# Fitting a helical minibinder to 3-oxoacyl-ACP synthase

A surface that mixes hydrophobic and charged side chains poses a chemical problem. Covering the hydrophobic groups releases water, which is usually favorable, but covering a charge is costly unless the binder supplies a partner for it. This site on a bacterial 3-oxoacyl-ACP synthase was such a surface, with leucines and valines set among glutamates, lysines, arginines and histidines, mostly along helices.

Target sequence: MIDKKELKKFLIENETHTIENTEEKLLDFVKGTMLNRNDVIDQDDQSHHRQEERLRKQLDKQVHDHHHHLEEIEALNFNPSQVVEPGAVIKVNDNYMVIATADGNFTFEGKNFISISTKAPIYQCMMGKKKGDVCSFNNNDFKIEEIY

Starting minibinder, 93 residues: MSAEEEFQAIYDEFMAVAKEVLDRADSLTAEEAMELFERARELFRRLLSFMGEEFAEGWKIVGEYYMRVLKVVQEVLERAIKRERRELGLEGN

Computed backbone of the complex, before any changes:
């Protein structure tokens, strides 16, 4: 049995922690970059500024992407499901997949989960299927043992 | 108080904080900006406890404003550090 209300809460909490950590890195980077700009000392300084700008942009994009993931998770219907659809949990062998965002592996309630988005090729294979159905992907057959 | 009434109250406070940051962007001190940002962050966390489709549109708006606030805070910090260095004669003389 999977407590899907607690699973949604768990996913939201994880994404929020990631957002906060990334925001802290971004703001610390902004503060650090401003402090270092007064120490223009050698000919590599313009190269360092360009690298710093790229890194700042990467952090900013990460914050934006994580906020987008949070919005997607909040909008998902985590009510019990009998078909592979957004918000569903699918058991294949001893592993669990949640159809949410591309956030990778985690442990929840002592079980191994992977979070995949609706854009993942494996989801494109499984979408609309039901318990007992088989999806052939990369020369492997994946039997949908349970849907939650 | 119903969940919808509670969400609306927190949402309204969040939007008031966000508006203050956006309206005062050019005059905020770094300390003021960080205090307002931490308040917005606290309110954002409280809004996360409200689950269901009825909150989804409010969440989209909150997320958009949250990101705008974060951008302003970065700009305020940059401005404050640059001003301090000018006043100490470390740049822009």
């Amino acid at each position: 049995m999977i407590d899907k209300k607690e699973l949604k809460k768990f996913l939201i909490e994880n994404e929020t922690h990631t957002i906060e950590n990334t925001e802290e890195k971004l703001l610390d980077f902004v503060k650090g970059t401003m402090l270092n700009r007064n120490d223009v000392i050698d000919q590599d300084d313009q190269s360092h500024h360009r690298q710093e700008e790229r890194l700042r942009k990467q952090l900013d994009k990460q914050v934006h992407d994580h906020h987008h993931h949070l919005e997607e998770i909040e909008a998902l219907n985590f009510n019990p499901s009998q078909v592979v659809e957004p918000g569903a949990v699918i058991k294949v062998n001893d592993n669990y997949m949640v159809i949410a965002t591309a956030d990778g592996n985690f442990t929840f309630e002592g079980k191994n989960f992977i979070s995949i988005s609706t854009k993942a090729p494996i989801y494109q294979c499984m979408m609309g299927k039901k318990k007992g159905d088989v999806c052939s992907f990369n020369n492997n057959d994946f039997k949908i043992e349970e849907i939650y | 108080m119903s969940a919808e009434e509670e969400f609306q109250a927190i949402y309204d406070e969040f939007m008031a904080v966000a508006k203050e940051v956006l309206d005062r962007a050019d005059s905020l001190t770094a300390e003021e900006a960080m205090e307002l940002f931490e308040r917005a962050r606290e309110l954002f966390r409280r809004l996360l406890s409200f689950m269901g489709e009825e909150f989804a549109e409010g969440w989209k708006i909150v997320g958009e404003y949250y990101m705008r606030v974060l951008k302003v805070v970065q700009e305020v910090l940059e401005r404050a550090i640059k001003r301090e260095r000018r006043e100490l004669g470390l740049e822009g003389n």

All structures and effects on binding described here were computed rather than measured, and each outcome reflected a model's judgment of the interface. Each variant carried one replacement in the binder and was compared with its parent, the best design up to that point.

## Variant 1: Q74→R

Q74→R, in the binder's third helix, was predicted to weaken binding greatly. The glutamine had rested against target L26 and V30 and formed a hydrogen bond to target R56. With arginine, no reliable bound arrangement emerged. The larger side chain may have fitted this space poorly, and its positive charge near target R56 could have added repulsion. The parent was kept.

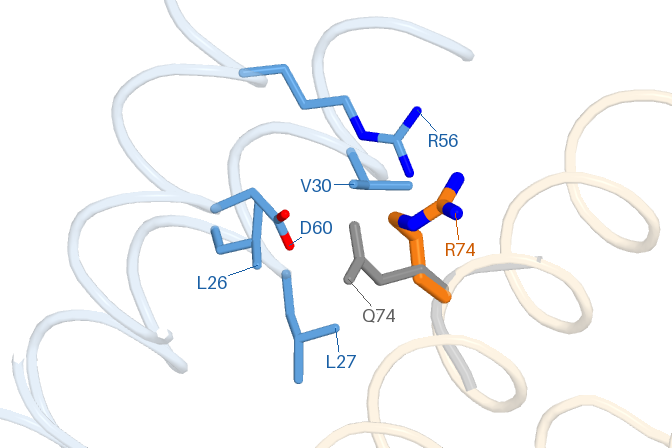
Q74→R is laid onto the parent's pose, with the old side chain gray, the new one orange, and target L26, L27, V30, R56 and D60 blue. Throughout, dashed lines are the polar contacts of just the one model drawn; the text goes by what most predictions agree on, which may be fewer bonds.

## Variant 2: R45→N

In the second helix, R45→N gave a large predicted loss. The parent's arginine formed a salt bridge with target E20, whereas the variant could not be placed on the target with confidence. Asparagine is short and neutral, so it probably lacked both the reach and the charge for that pairing. Arginine stayed.

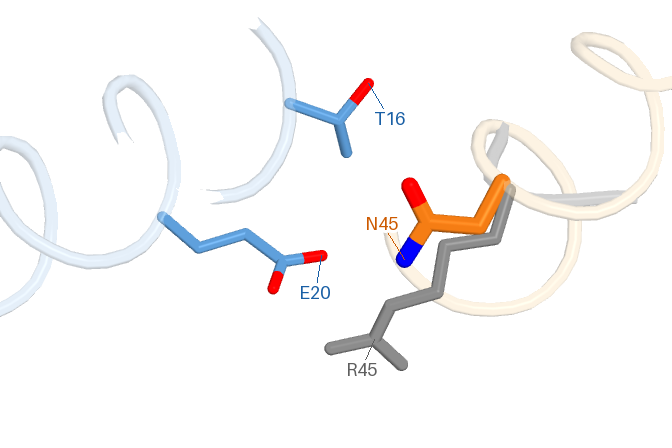
R45→N is overlaid on the parent's pose beside target T16 and E20.

## Variant 3: I81→L

The third-helix replacement I81→L left predicted binding about the same. Both side chains lay against target K31 and M34. These isomers differ in branching but offer similar nonpolar surface, which apparently suited the methionine and the hydrocarbon stem of the lysine equally well. The parent kept isoleucine.

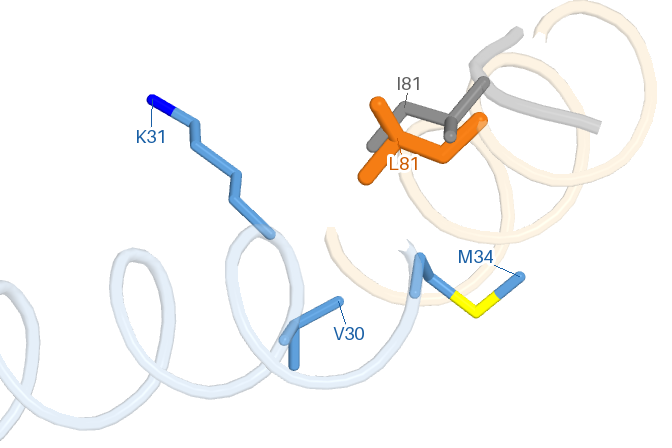
I81→L is shown with target V30, K31 and M34.

## Variant 4: R45→E

The R45→E variant was expected to be a much weaker binder and was set aside. Its position on the target was uncertain. Glutamate put a negative charge where arginine had paired with target E20, plausibly turning attraction into repulsion. Since neutral asparagine had also fared badly, loss of the long, positive side chain was the simplest explanation for both results.

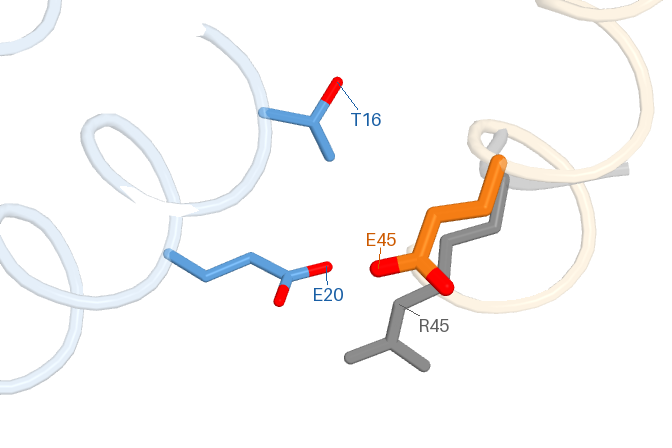
R45→E is superimposed on the parent's pose near target T16 and E20.

## Variant 5: F50→Y

F50→Y, in a binder loop, made little predicted difference. Phenylalanine only grazed target E74, and tyrosine did the same despite its added hydroxyl. Elsewhere, binder R41 gained a salt bridge with target E24 and binder L90 met target N38, but these additions brought no clear benefit. The replacement was not carried forward.

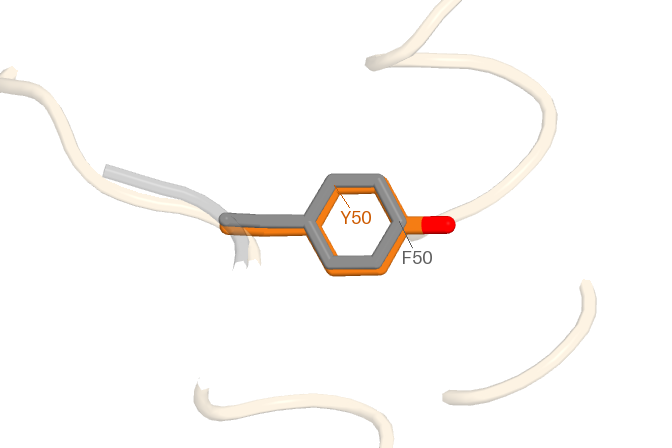
F50→Y is shown with no target residue near enough to draw.

## Variant 6: L70→F

L70→F, in the third helix, was predicted to strengthen binding. Leucine had contacted target L27; phenylalanine kept that contact and also reached target E23, L26 and V63. The broad ring probably covered a largely hydrophobic patch between target helices more completely than leucine could. Binder R41 also gained a salt bridge with target E24, although that bridge had appeared without benefit in the previous variant, making the ring the likelier cause. This variant became the parent.

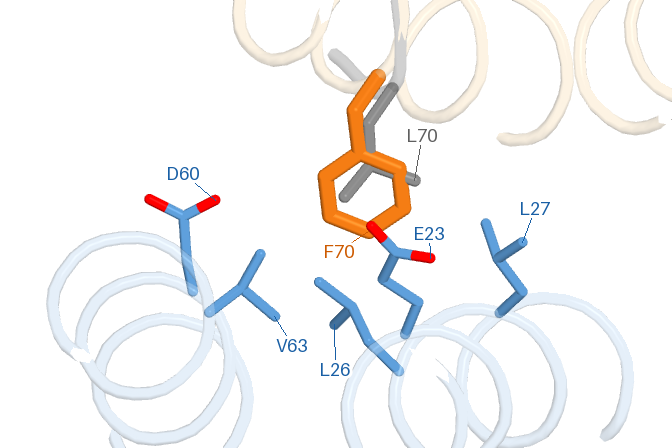
L70→F appears among target E23, L26, L27, D60 and V63.

## Variant 7: L88→M

Near the end of the third helix, L88→M was expected neither to help nor to hurt. Neither residue held a consistent contact with the target, so exchanging one nonpolar side chain for another presumably mattered little to the interface. Leucine was retained.

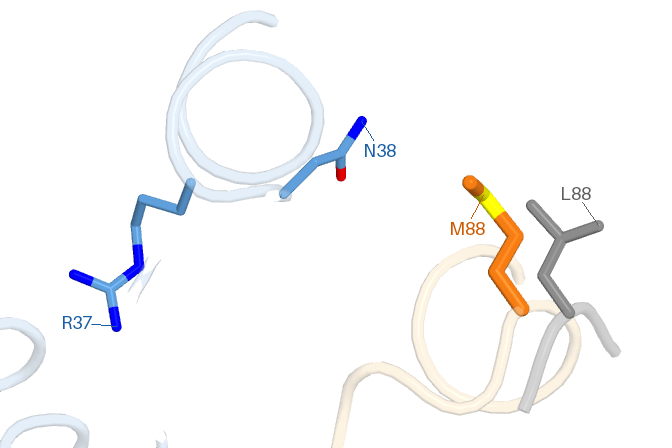
L88→M is drawn with target R37 and N38.

## Variant 8: Q74→F

A large predicted loss followed Q74→F. In the current parent, the glutamine lay against target L26 and no longer showed its hydrogen bond to target R56. Phenylalanine might have seemed a good partner for a leucine, yet the modelled complex became unreliable. A rigid ring may have been too bulky here, one helical turn from binder F70. The parent was unchanged.

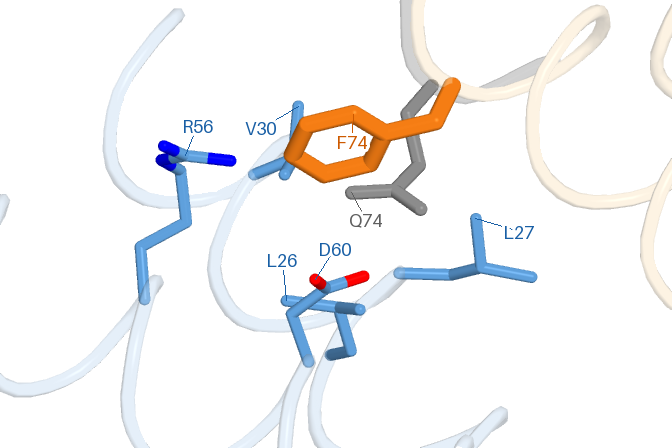
Q74→F is shown alongside target L26, L27, V30, R56 and D60.

## Variant 9: L77→Y

The third-helix variant L77→Y was expected to bind about as well as its parent. Leucine had touched target L27, while tyrosine leaned on target K31 instead. The position seemed to have room for a ring, but the exchange of partners brought no evident advantage and was not kept.

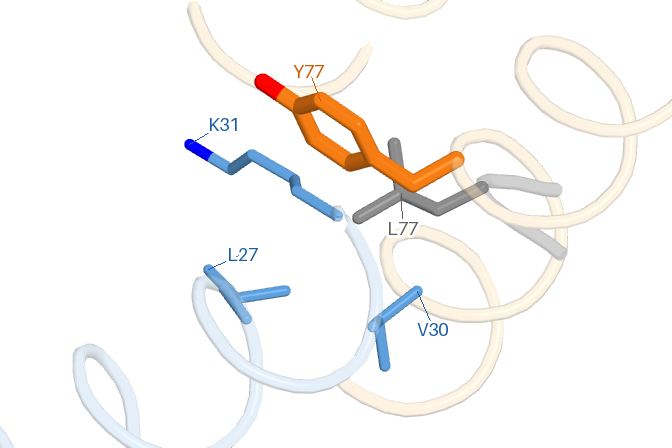
L77→Y is pictured with target L27, V30 and K31.

## Variant 10: Q74→H

Q74→H was predicted to weaken binding severely, and glutamine again stayed. In place of the parent's contact with target L26, there was no dependable bound structure to inspect. Histidine can form hydrogen bonds, so polarity alone was evidently insufficient. Taken together, arginine, phenylalanine and histidine suggested a space suited to a slim, flexible amide, although the modest contact of glutamine did not fully explain such sensitivity.

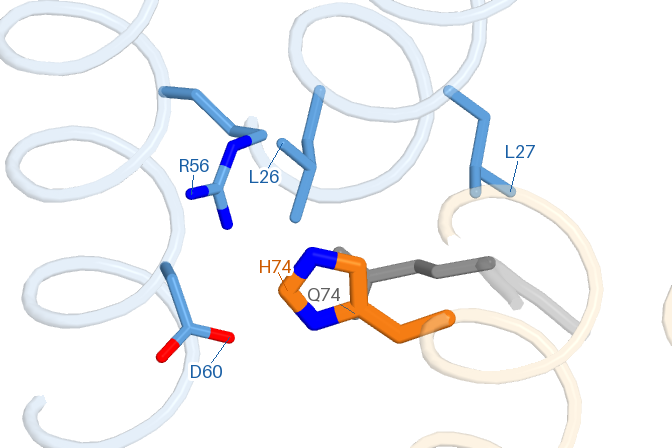
Q74→H appears with target L26, L27, R56 and D60.

## Variant 11: M51→F

The loop replacement M51→F produced no clear change in predicted binding. Methionine had contacted target K8 in this parent, and phenylalanine extended across target K8, K9 and I12. The wider contact did not translate into a gain, perhaps because a loop at the edge of the site buried the ring poorly. Methionine remained.

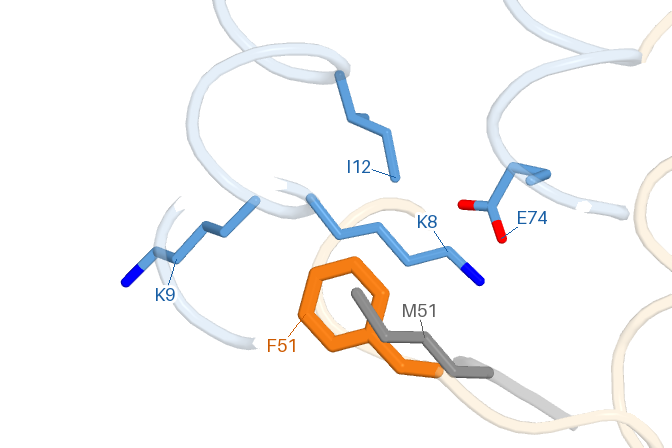
M51→F is displayed with target K8, K9, I12 and E74.

## Variant 12: F37→S

F37→S, in the second helix, was expected to hurt greatly and was discarded. The phenylalanine had only brushed target E23 and L27, yet with serine the binder had no convincing placement. Those light contacts did not explain the size of the loss. One possibility was that the ring supported the binder's own helix packing, which a small polar residue could not do.

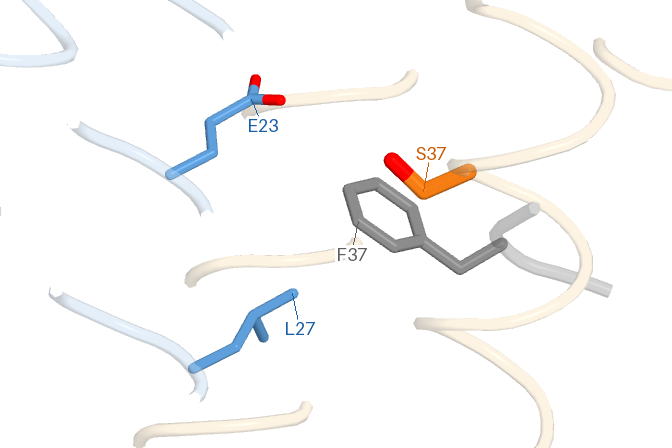
F37→S is shown near target E23 and L27.

## Variant 13: F70→R

With F70→R, the design was expected to be a far weaker binder. The ring had lain against target E23, L26, L27 and V63, and the arginine variant yielded no trustworthy complex. Although acidic target residues were nearby, arginine probably brought its charge into a mostly nonpolar patch, where shedding water would be costly. This reading also fitted the earlier advantage of phenylalanine over leucine. Phenylalanine was kept.

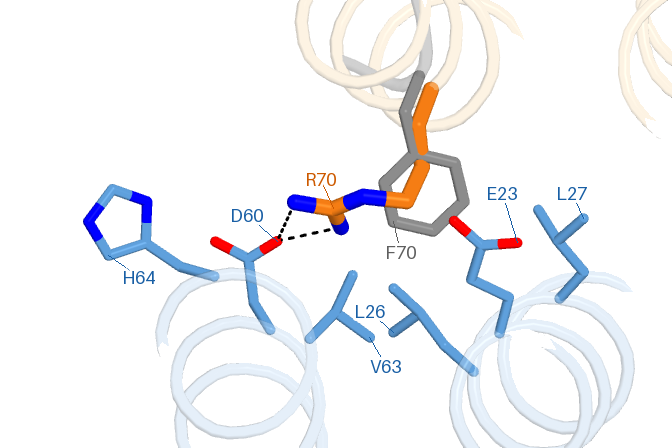
F70→R is drawn among target E23, L26, L27, D60, V63 and H64.

## Variant 14: M67→Q

M67→Q, in the third helix, brought a predicted gain. Methionine had rested against target V63, H64 and H67. Glutamine stayed against target H67 and formed a hydrogen bond to target H64, suggesting that an amide suited these polar histidines better. The gain came even though binder F44 lost contact with target H67 and binder L77 lost contact with target L27. The variant, carrying both F70 and Q67, became the parent.

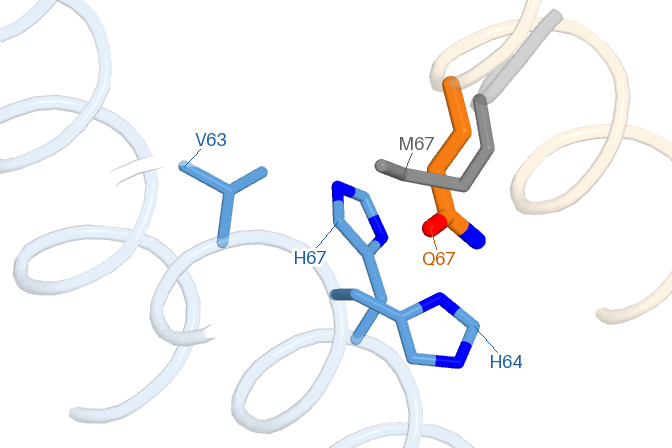
M67→Q is pictured beside target V63, H64 and H67.

## Variant 15: R41→H

The second-helix replacement R41→H was predicted to weaken binding sharply. Arginine had stretched along target E20 and formed salt bridges with target E23 and E24. With histidine, the binding geometry was left unresolved. Being shorter and mostly uncharged at neutral pH, histidine was probably a poor partner for this acidic cluster. The parent retained arginine.

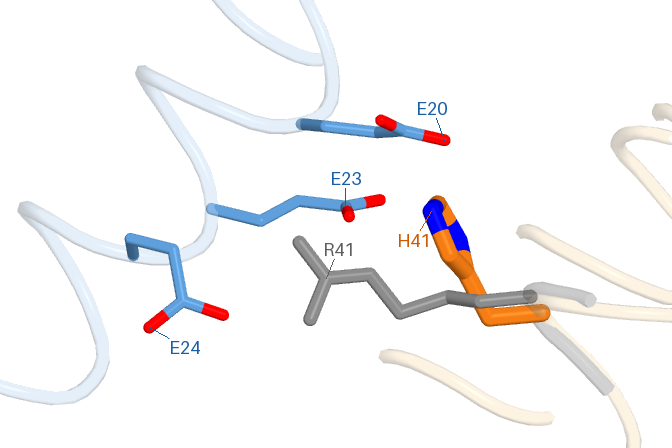
R41→H is laid onto the parent's pose with target E20, E23 and E24.

## Variant 16: A25→R

Predicted binding was essentially unchanged by A25→R. This binder loop position made no lasting contact with the target as either alanine or arginine, so the added charge apparently found no partner there. Binder F44 regained its contact with target H67, without a clear effect. The replacement was not adopted.

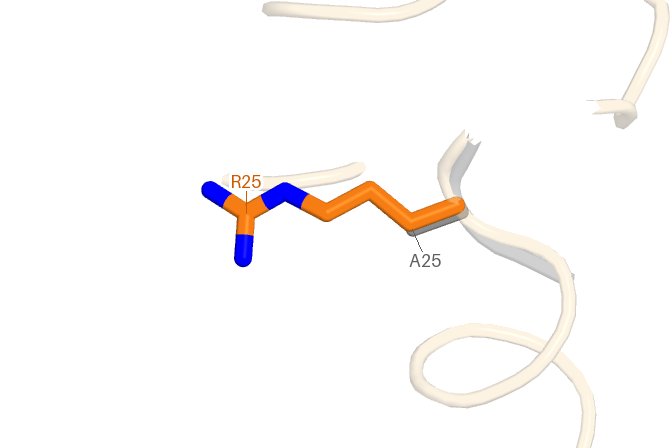
A25→R is shown without target residues, none being close enough to draw.

## Variant 17: W59→K

W59→K, in the third helix, was expected to help. Tryptophan had lain against target E74; lysine preserved that contact and added a salt bridge to it. A hydrocarbon stem ending in a positive charge probably matched the glutamate better than a large neutral ring did. Elsewhere, binder F44 recovered its contact with target H67, while binder Q67 lost its hydrogen bond to target H64, so that bond was not a fixed feature of the interface. The replacement was kept.

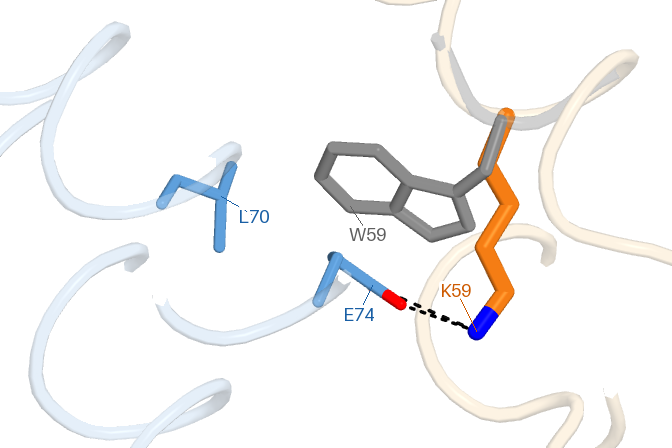
W59→K appears with target L70 and E74.

## The resulting design

The best design combined L70→F, M67→Q and W59→K. It was expected to be a much stronger binder than the starting design, and its interface was modelled with confidence.

Final sequence: MSAEEEFQAIYDEFMAVAKEVLDRADSLTAEEAMELFERARELFRRLLSFMGEEFAEGKKIVGEYYQRVFKVVQEVLERAIKRERRELGLEGN

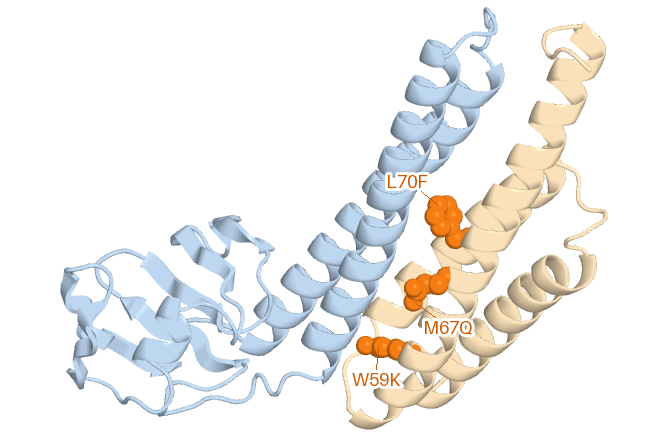
The whole final complex is shown with the target pale blue, the binder pale orange, and the side chains that differ from the start as orange spheres.

## What this target wanted from a binder

The predictions favored long, positive side chains placed directly opposite the target's glutamates. Binder R41 paired with target E23 and E24, binder R45 with target E20, and binder K59 with target E74. A positive charge away from the interface, at binder position 25, added nothing evident.

Along the third helix, the predictions favored an aromatic ring at binder position 70, over target L26, L27 and V63. Glutamine was preferred to methionine at binder position 67, beside the target histidines, and to every alternative tried at binder position 74. In the second helix, binder F37 was strongly preferred to serine, possibly for structural support. Binder F44, L48, Y66, E78 and R85 also contacted the target, but their importance was not tested.

The changes to avoid, by these predictions, were shorter neutral or acidic residues in place of binder R41 or R45, charge at binder position 70, extra bulk at position 74, and a small polar residue at position 37. The nonpolar or aromatic replacements at binder positions 50, 51, 77, 81 and 88 were tolerated without benefit. Overall, the predictions favored matching each side chain to the chemistry directly across from it over simply adding contact.